Reshaping a minibinder against an ASCH domain

The surface this binder covers is an exposed stretch of beta strand, bordered by hydrophobic side chains and flanked by helices carrying charged residues. It belongs to an ASCH domain-containing protein from Rhodospirillales, and the binder is a 63-residue miniprotein. Every structure and outcome here is computed, and none has been measured.

Target sequence: MATRKRTAILDDFWEIARQHVASLPQDLPHDIWFFGDSPELADNLAKLVLMGRKRATTGLLAEMEAEGLPLPQTGGLSLVTDFHGAPLMVLRSTRVEILPFRDVDADFAAVEGEGDGSLAYWQDAHEGFFGRSCARLGLAWRPDMLVVCECFELLYPRPA

Starting binder: MLSPEEIEEIREFIRSQGIDLSRASVEYERRPDGTVRVVVVRHPDGAGRGQVYLYTLRLKSSQ

In the starting model, the binder's third strand pairs with the target's strand, with binder G50 and V52 making backbone hydrogen bonds to target F34 and I32. On one side, binder E27, E29, R31, R37 and V39 meet the target helix bearing R6, T7, L10 and D11. Elsewhere, binder R42 forms a salt bridge with target E67, and the binder loop from H43 to R49 touches target F83, R136 and W33. Each trial applies one or more swaps to the best design so far and is judged against it.

Trial 1. The swap is V39I, and the predicted verdict is neutral. Binder V39, on the second strand, rests against target R6, T7 and L10. Isoleucine adds a carbon yet keeps only R6 and T7. Nearby, binder S25 gains a hydrogen bond to target R6, while binder R31 loses its salt bridge to target D11. These changes may offset one another, and valine stays.

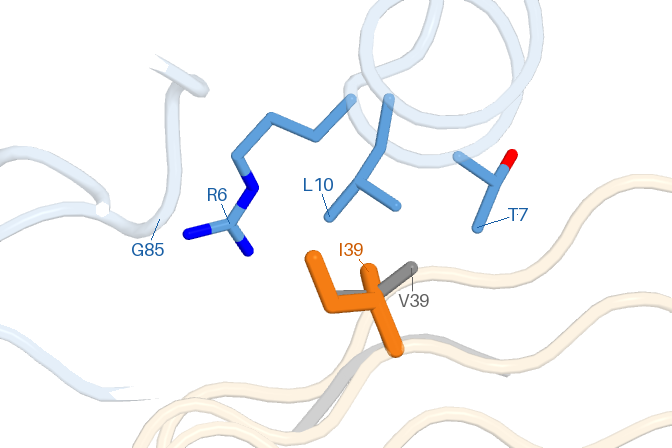
V39I beside target R6, T7, L10 and G85, with the old side chain in gray, the new one in orange and target residues in blue. Each close-up shows one of several predicted models, with close polar atoms joined by dashes; a bond that most other predictions lack is treated as absent in the text.

Trial 2. Next is V38I, with no real change in predicted binding from the best design so far. This second-strand position only grazes target T7 with either side chain, so the extra carbon probably has little to act on. Binder H43 loses its packing against target F34 and its hydrogen bond to target F83, at no apparent cost. The swap is not kept.

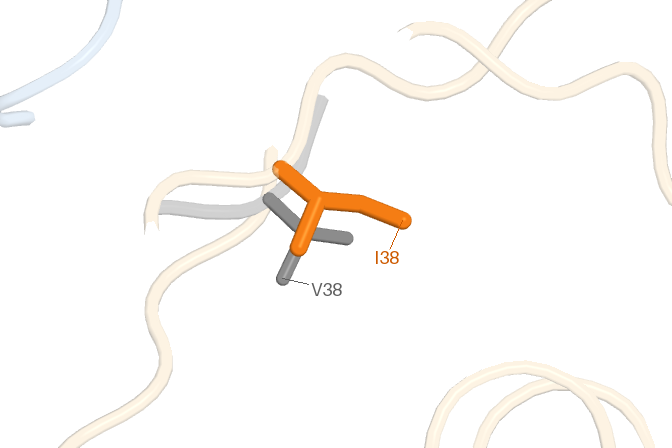
V38I, with no target residue near enough to be drawn.

Trial 3. Honestly, the G50F mutant looks like a long step backward in the prediction. Binder G50 pairs through its backbone with target F34, and with phenylalanine there the binder has no reliable placement. Glycine has only a hydrogen for a side chain, so a likely explanation is that a ring cannot fit where the strands draw together.

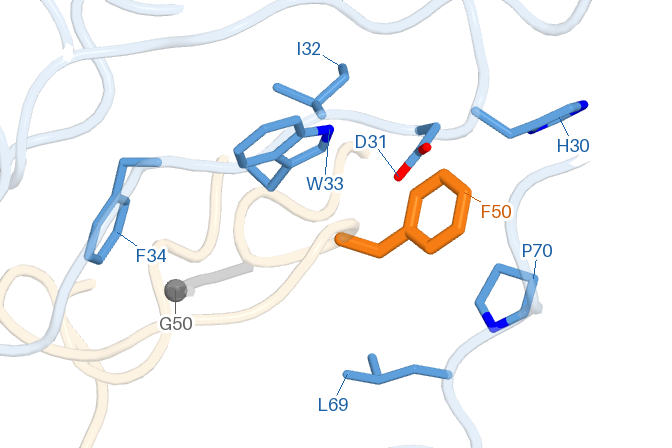
G50F laid onto the earlier design's pose, near target I32, W33, F34 and L69.

Trial 4. The way I see it, G48E is a gain for predicted binding. The binder's loop glycine only brushes the target, whereas glutamate makes a backbone-to-backbone hydrogen bond with target G36 and lies against target G59. Binder V52 also picks up target F34. The gain comes despite the like charge of nearby target E63 and some lost contacts, including the salt bridge from binder R31 to target D11. Glutamate restricts the backbone more than glycine does, which may help settle the loop. G48E is carried forward.

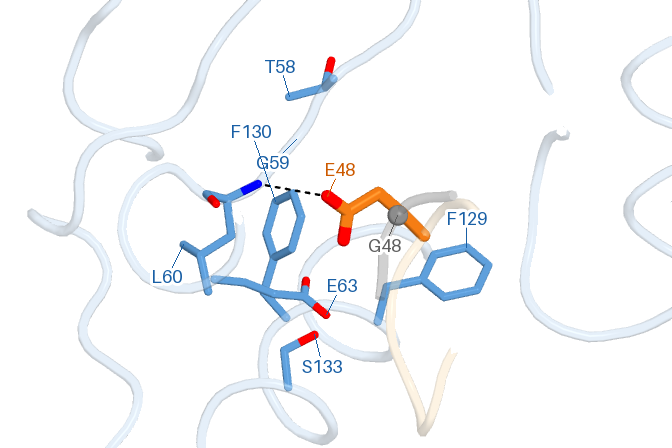
G48E among target T58, G59, E63, F129 and S133.

Trial 5. Introduce A47G and what you get is no clear shift in predicted binding. Alanine in this binder loop skims the surface, while glycine lets the backbone hydrogen-bond to target D37 and S133. Binder P44 gains contact with target F83, and a backbone hydrogen bond to target R136 passes from binder D45 to G46. However, binder E48 moves near the like charge of target E67, which may cancel the benefit. The design keeps alanine.

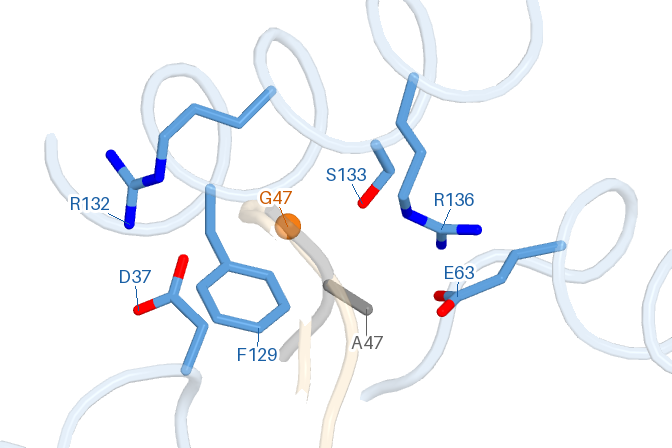
A47G with target D37, E63, S133 and R136.

Trial 6. Predicted binding to the target, given H43Y, rises. At the start of the binder loop, histidine lies against target F83 and hydrogen-bonds to its backbone. Tyrosine gives up that bond but reaches both target F34 and F83, although binder V41 loses touch with target H84. The larger ring plausibly suits this aromatic patch better. H43Y joins G48E in the best design so far.

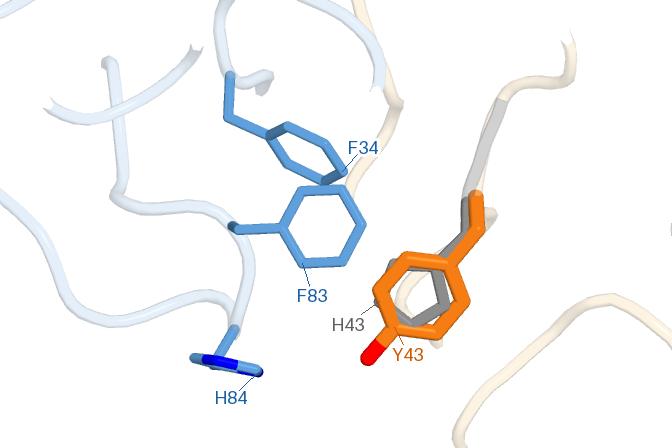
H43Y beside target F34, F83 and H84.

Trial 7. R42N and R49V go in together, and the predicted verdict is a large loss. Binder R42, on the second strand, holds target E67 by a salt bridge and a hydrogen bond to its backbone. Binder R49, in the loop, lies on target W33 and pairs with target E150. Both replacements are shorter and uncharged, and the model finds no dependable complex. Lost reach and charge could explain this, but neither swap can be blamed alone.

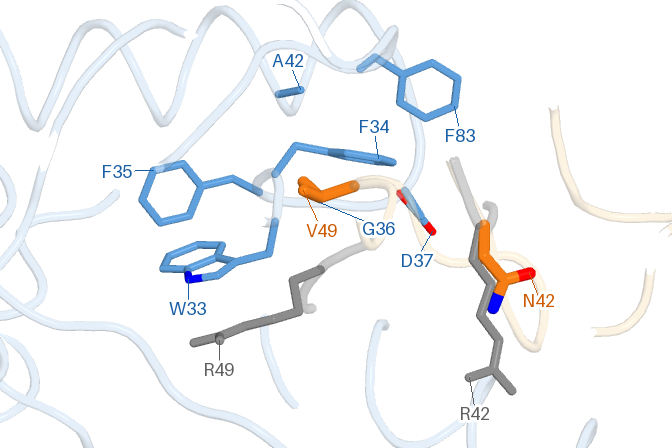
R42N and R49V laid onto the earlier design's pose, near target W33, F34, G36 and D37.

Trial 8. Next is Q51R, a steep predicted regression from the best design so far. Binder Q51, on the third strand, leans on target L69. Arginine keeps that contact and adds a salt bridge to target D31. That looks favorable on paper, so the contacts do not explain the result. The design keeps glutamine.

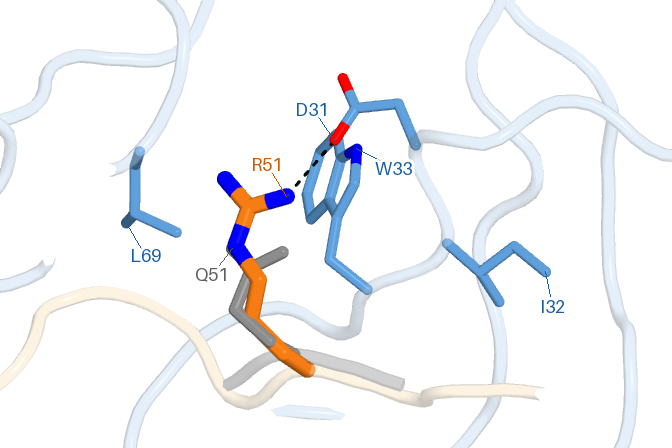
Q51R with target D31, I32, W33 and L69.

Trial 9. The A47K mutant looks like a step backward for modelled binding. Where the binder's alanine hardly meets the surface, lysine stretches across target E63, E67 and R136 and forms a salt bridge with E67. Confining a flexible, positive side chain near target R136 may cost more than the bridge returns, though the contacts alone do not establish this.

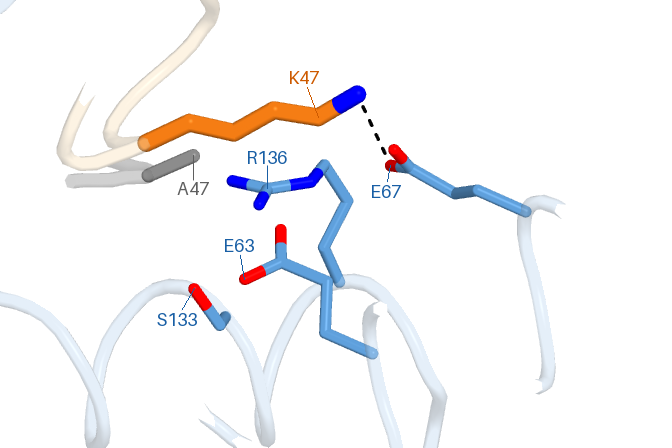
A47K among target E63, E67, S133 and R136.

Trial 10. As I read it, R42L with G50F is a severe loss for predicted binding. Leucine cannot reproduce the salt bridge from binder R42 to target E67, and phenylalanine again replaces the glycine paired with target F34. No trustworthy pose emerges. G50F did the same alone in trial 3, so this says little about leucine at binder position 42.

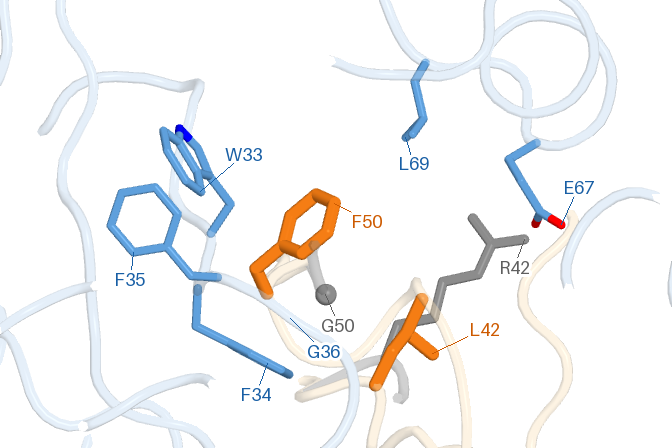
R42L and G50F laid onto the earlier design's pose, near target W33, F34, E67 and L69.

Trial 11. Introduce E48G and you get a sharp decline in predicted binding. Binder E48 pairs with the backbone of target G36 and, in this design, rests on target T58. Glycine trades these for a backbone hydrogen bond to target E63. Binder Y43 also loses target F34, and binder G46 loses its hydrogen bond to target S133. This reversal supports the idea from trial 4 that glutamate helps organize the loop.

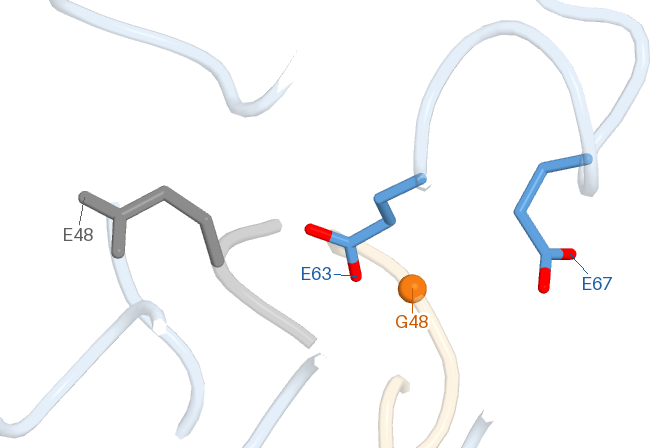
E48G near target E63 and E67, with the old binder laid onto the new pose.

Trial 12. Computed binding, given R49Y, drops a long way. The binder's arginine lies against target W33 and forms a salt bridge with target E150, while tyrosine finds no lasting contact. Arginine offers a flat group that sits well on aromatic rings, together with a positive charge, and a neutral ring apparently cannot stand in for it.

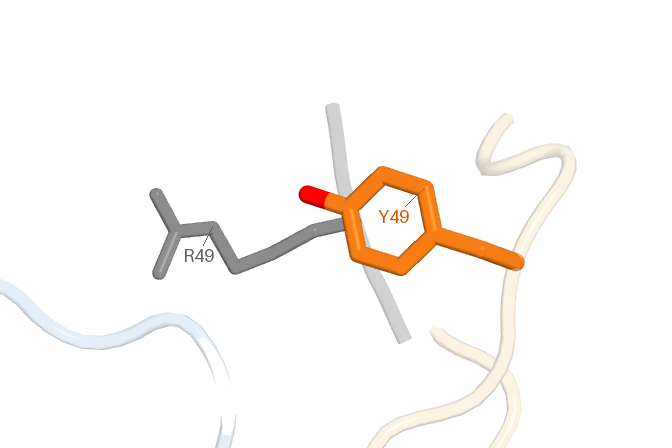
R49Y with the old binder laid onto the new pose and no target residue near enough to be drawn.

Trial 13. The swaps are R37H and Q51L, and the computed verdict is a heavy loss. On the binder's second strand, histidine keeps the contact of R37 with target T7 but loses the salt bridge to target D11. Leucine at binder position 51 touches target L69 just as glutamine does. The missing bridge is the visible change, but trial 8 shows that position 51 can matter in ways its contacts do not reveal, so either swap could be responsible.

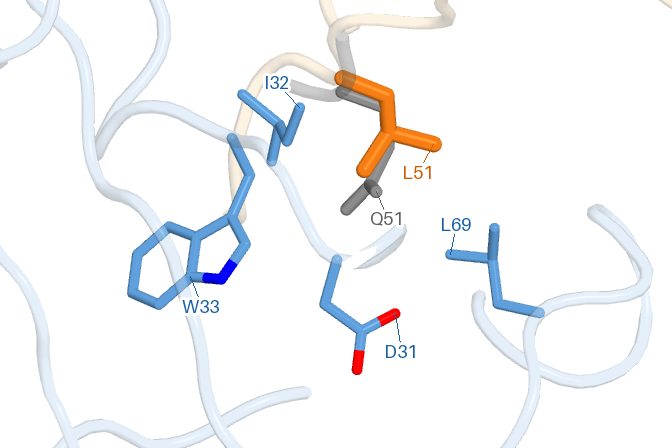
Q51L with target D31, I32, W33 and L69.

Trial 14. Next is E29K, a predicted regression from the best design so far. Binder E29, on the first strand, sits against target K5, and lysine makes only glancing contact there. The swap puts a positive charge beside another, so repulsion is a reasonable inference.

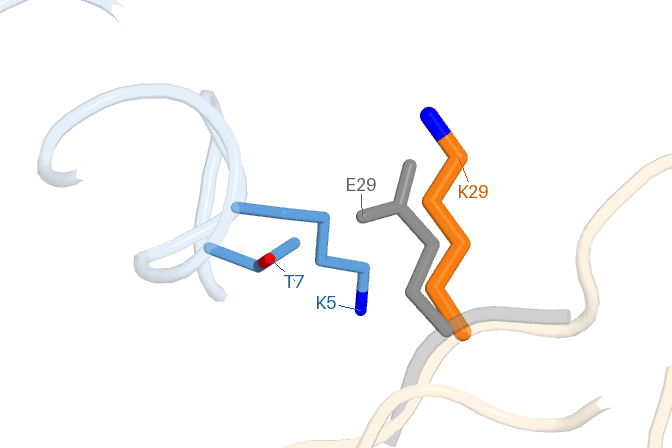
E29K beside target K5 and T7.

Trial 15. Honestly, the mutant with Y43W and A47S looks like a step backward in the model. Tryptophan at binder position 43 keeps target F83 but loses F34. Serine at binder position 47 gains a hydrogen bond to target E63, and binder V41 regains target H84. The bulkier ring may fit the aromatic patch less well, or serine may disturb the loop, and this trial cannot separate the two.

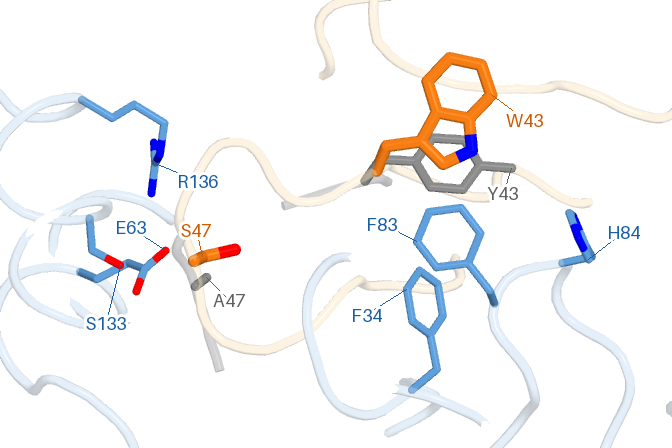
Y43W and A47S with target F34, E63, F83 and H84.

Trial 16. The way I see it, G50W is a major loss for predicted binding. The largest side chain replaces the binder glycine that pairs with target F34, and the complex can no longer be placed with confidence. Together with G50F, this suggests there is no room for an aromatic ring here. Small replacements are untested.

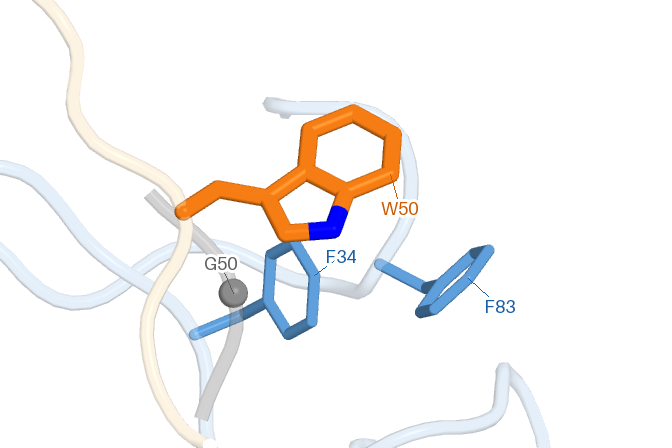
G50W with target F34 and F83.

Trial 17. Introduce E29Y and R37H and what you get is a decline in expected binding. Tyrosine at binder position 29 still lies against target K5, but binder E27 loses its own contact with that lysine. Histidine at binder position 37 loses the salt bridge to target D11 and scarcely reaches T7. Both swaps remove charges that complement this part of the target, and either may contribute.

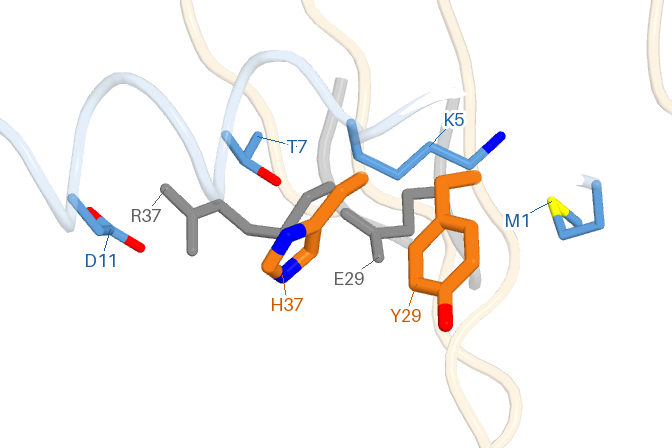
E29Y and R37H near target M1, K5, T7 and D11.

Trial 18. Predicted binding, given V52W, drops steeply. Binder V52, on the third strand, both pairs with the backbone of target I32 and nestles against that residue. With tryptophan, the model settles on no convincing arrangement. Valine is compact and favors strands, and a bulky ring probably crowds the pairing.

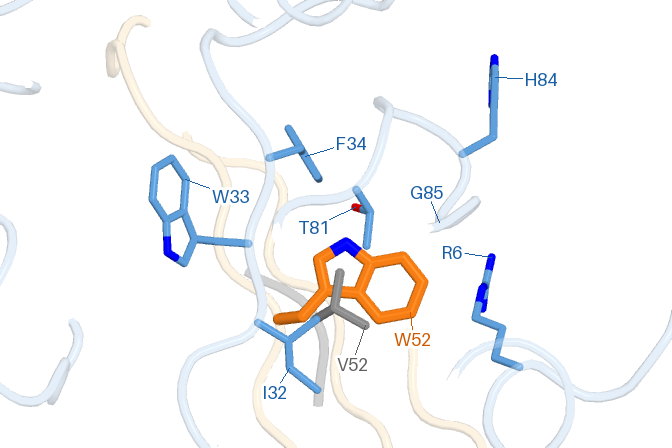
V52W among target I32, W33, F34, T81 and H84.

Trial 19. A47G and Q51R go in together, and the predicted verdict is a gain. Binder G47 replaces alanine's light touch with backbone hydrogen bonds to target D37 and S133. Binder R51 keeps target L69 and adds a salt bridge to target D31. The loop's contacts shift too: binder P44 meets target F83, and binder G46 switches its hydrogen bond from target S133 to R136. Binder Y43 loses target F34, while binder E48 leaves target G36 and nears the like charge of target E67. Alone, A47G was neutral (before H43Y was present) and Q51R was far worse, although each made the same direct contacts as here. Their effects seem to depend on context, perhaps through the shape of the loop, but the contacts do not show how. Both swaps are kept.

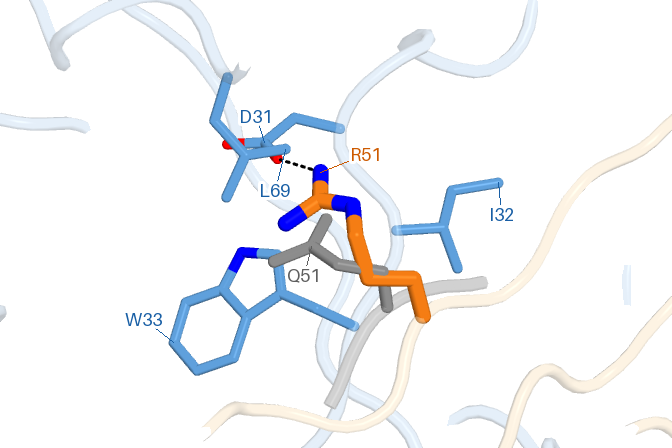
Q51R beside target D31, I32, W33 and L69.

The best design overall comes from trial 19 and carries H43Y, A47G, G48E and Q51R. It is predicted to bind far better than the start, and its interface is modelled with confidence.

Final binder: MLSPEEIEEIREFIRSQGIDLSRASVEYERRPDGTVRVVVVRYPDGGERGRVYLYTLRLKSSQ

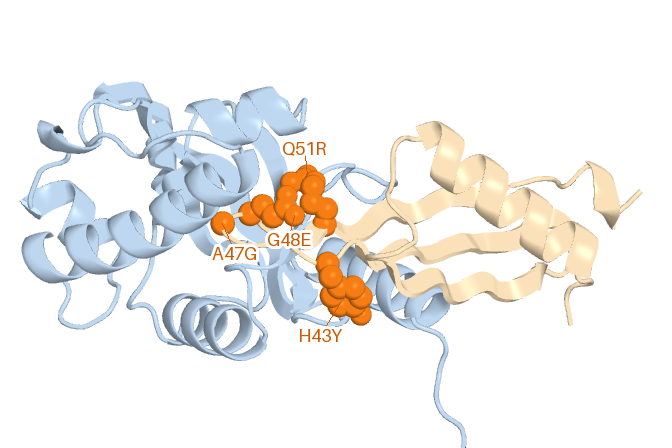
The whole final complex, with the target in pale blue, the binder in pale orange and the side chains that differ from the start as orange spheres.

Against this target, the predictions favor a binder strand paired closely with target I32 and F34, with glycine at binder position 50 and a compact valine at 52. Large aromatic residues are to be avoided at both. Around that core they favor keeping binder R49 against target W33, and binder E29 near target K5 and T7, where a positive charge fares worse. Binder R37 and R42, paired with target D11 and E67, also look worth keeping, though they were only changed alongside other swaps. Enlarging binder V38 or V39 to isoleucine brings nothing.

In the binder loop, the predictions favor tyrosine at 43 beside target F83, glutamate over glycine at 48, and a very small residue at 47, where glycine lets the backbone reach target D37 and S133. Arginine at binder position 51, facing target D31, is favored only in company with that glycine. Avoid choosing a swap merely because it adds a salt bridge, since both A47K and Q51R on its own add one and still lower predicted binding.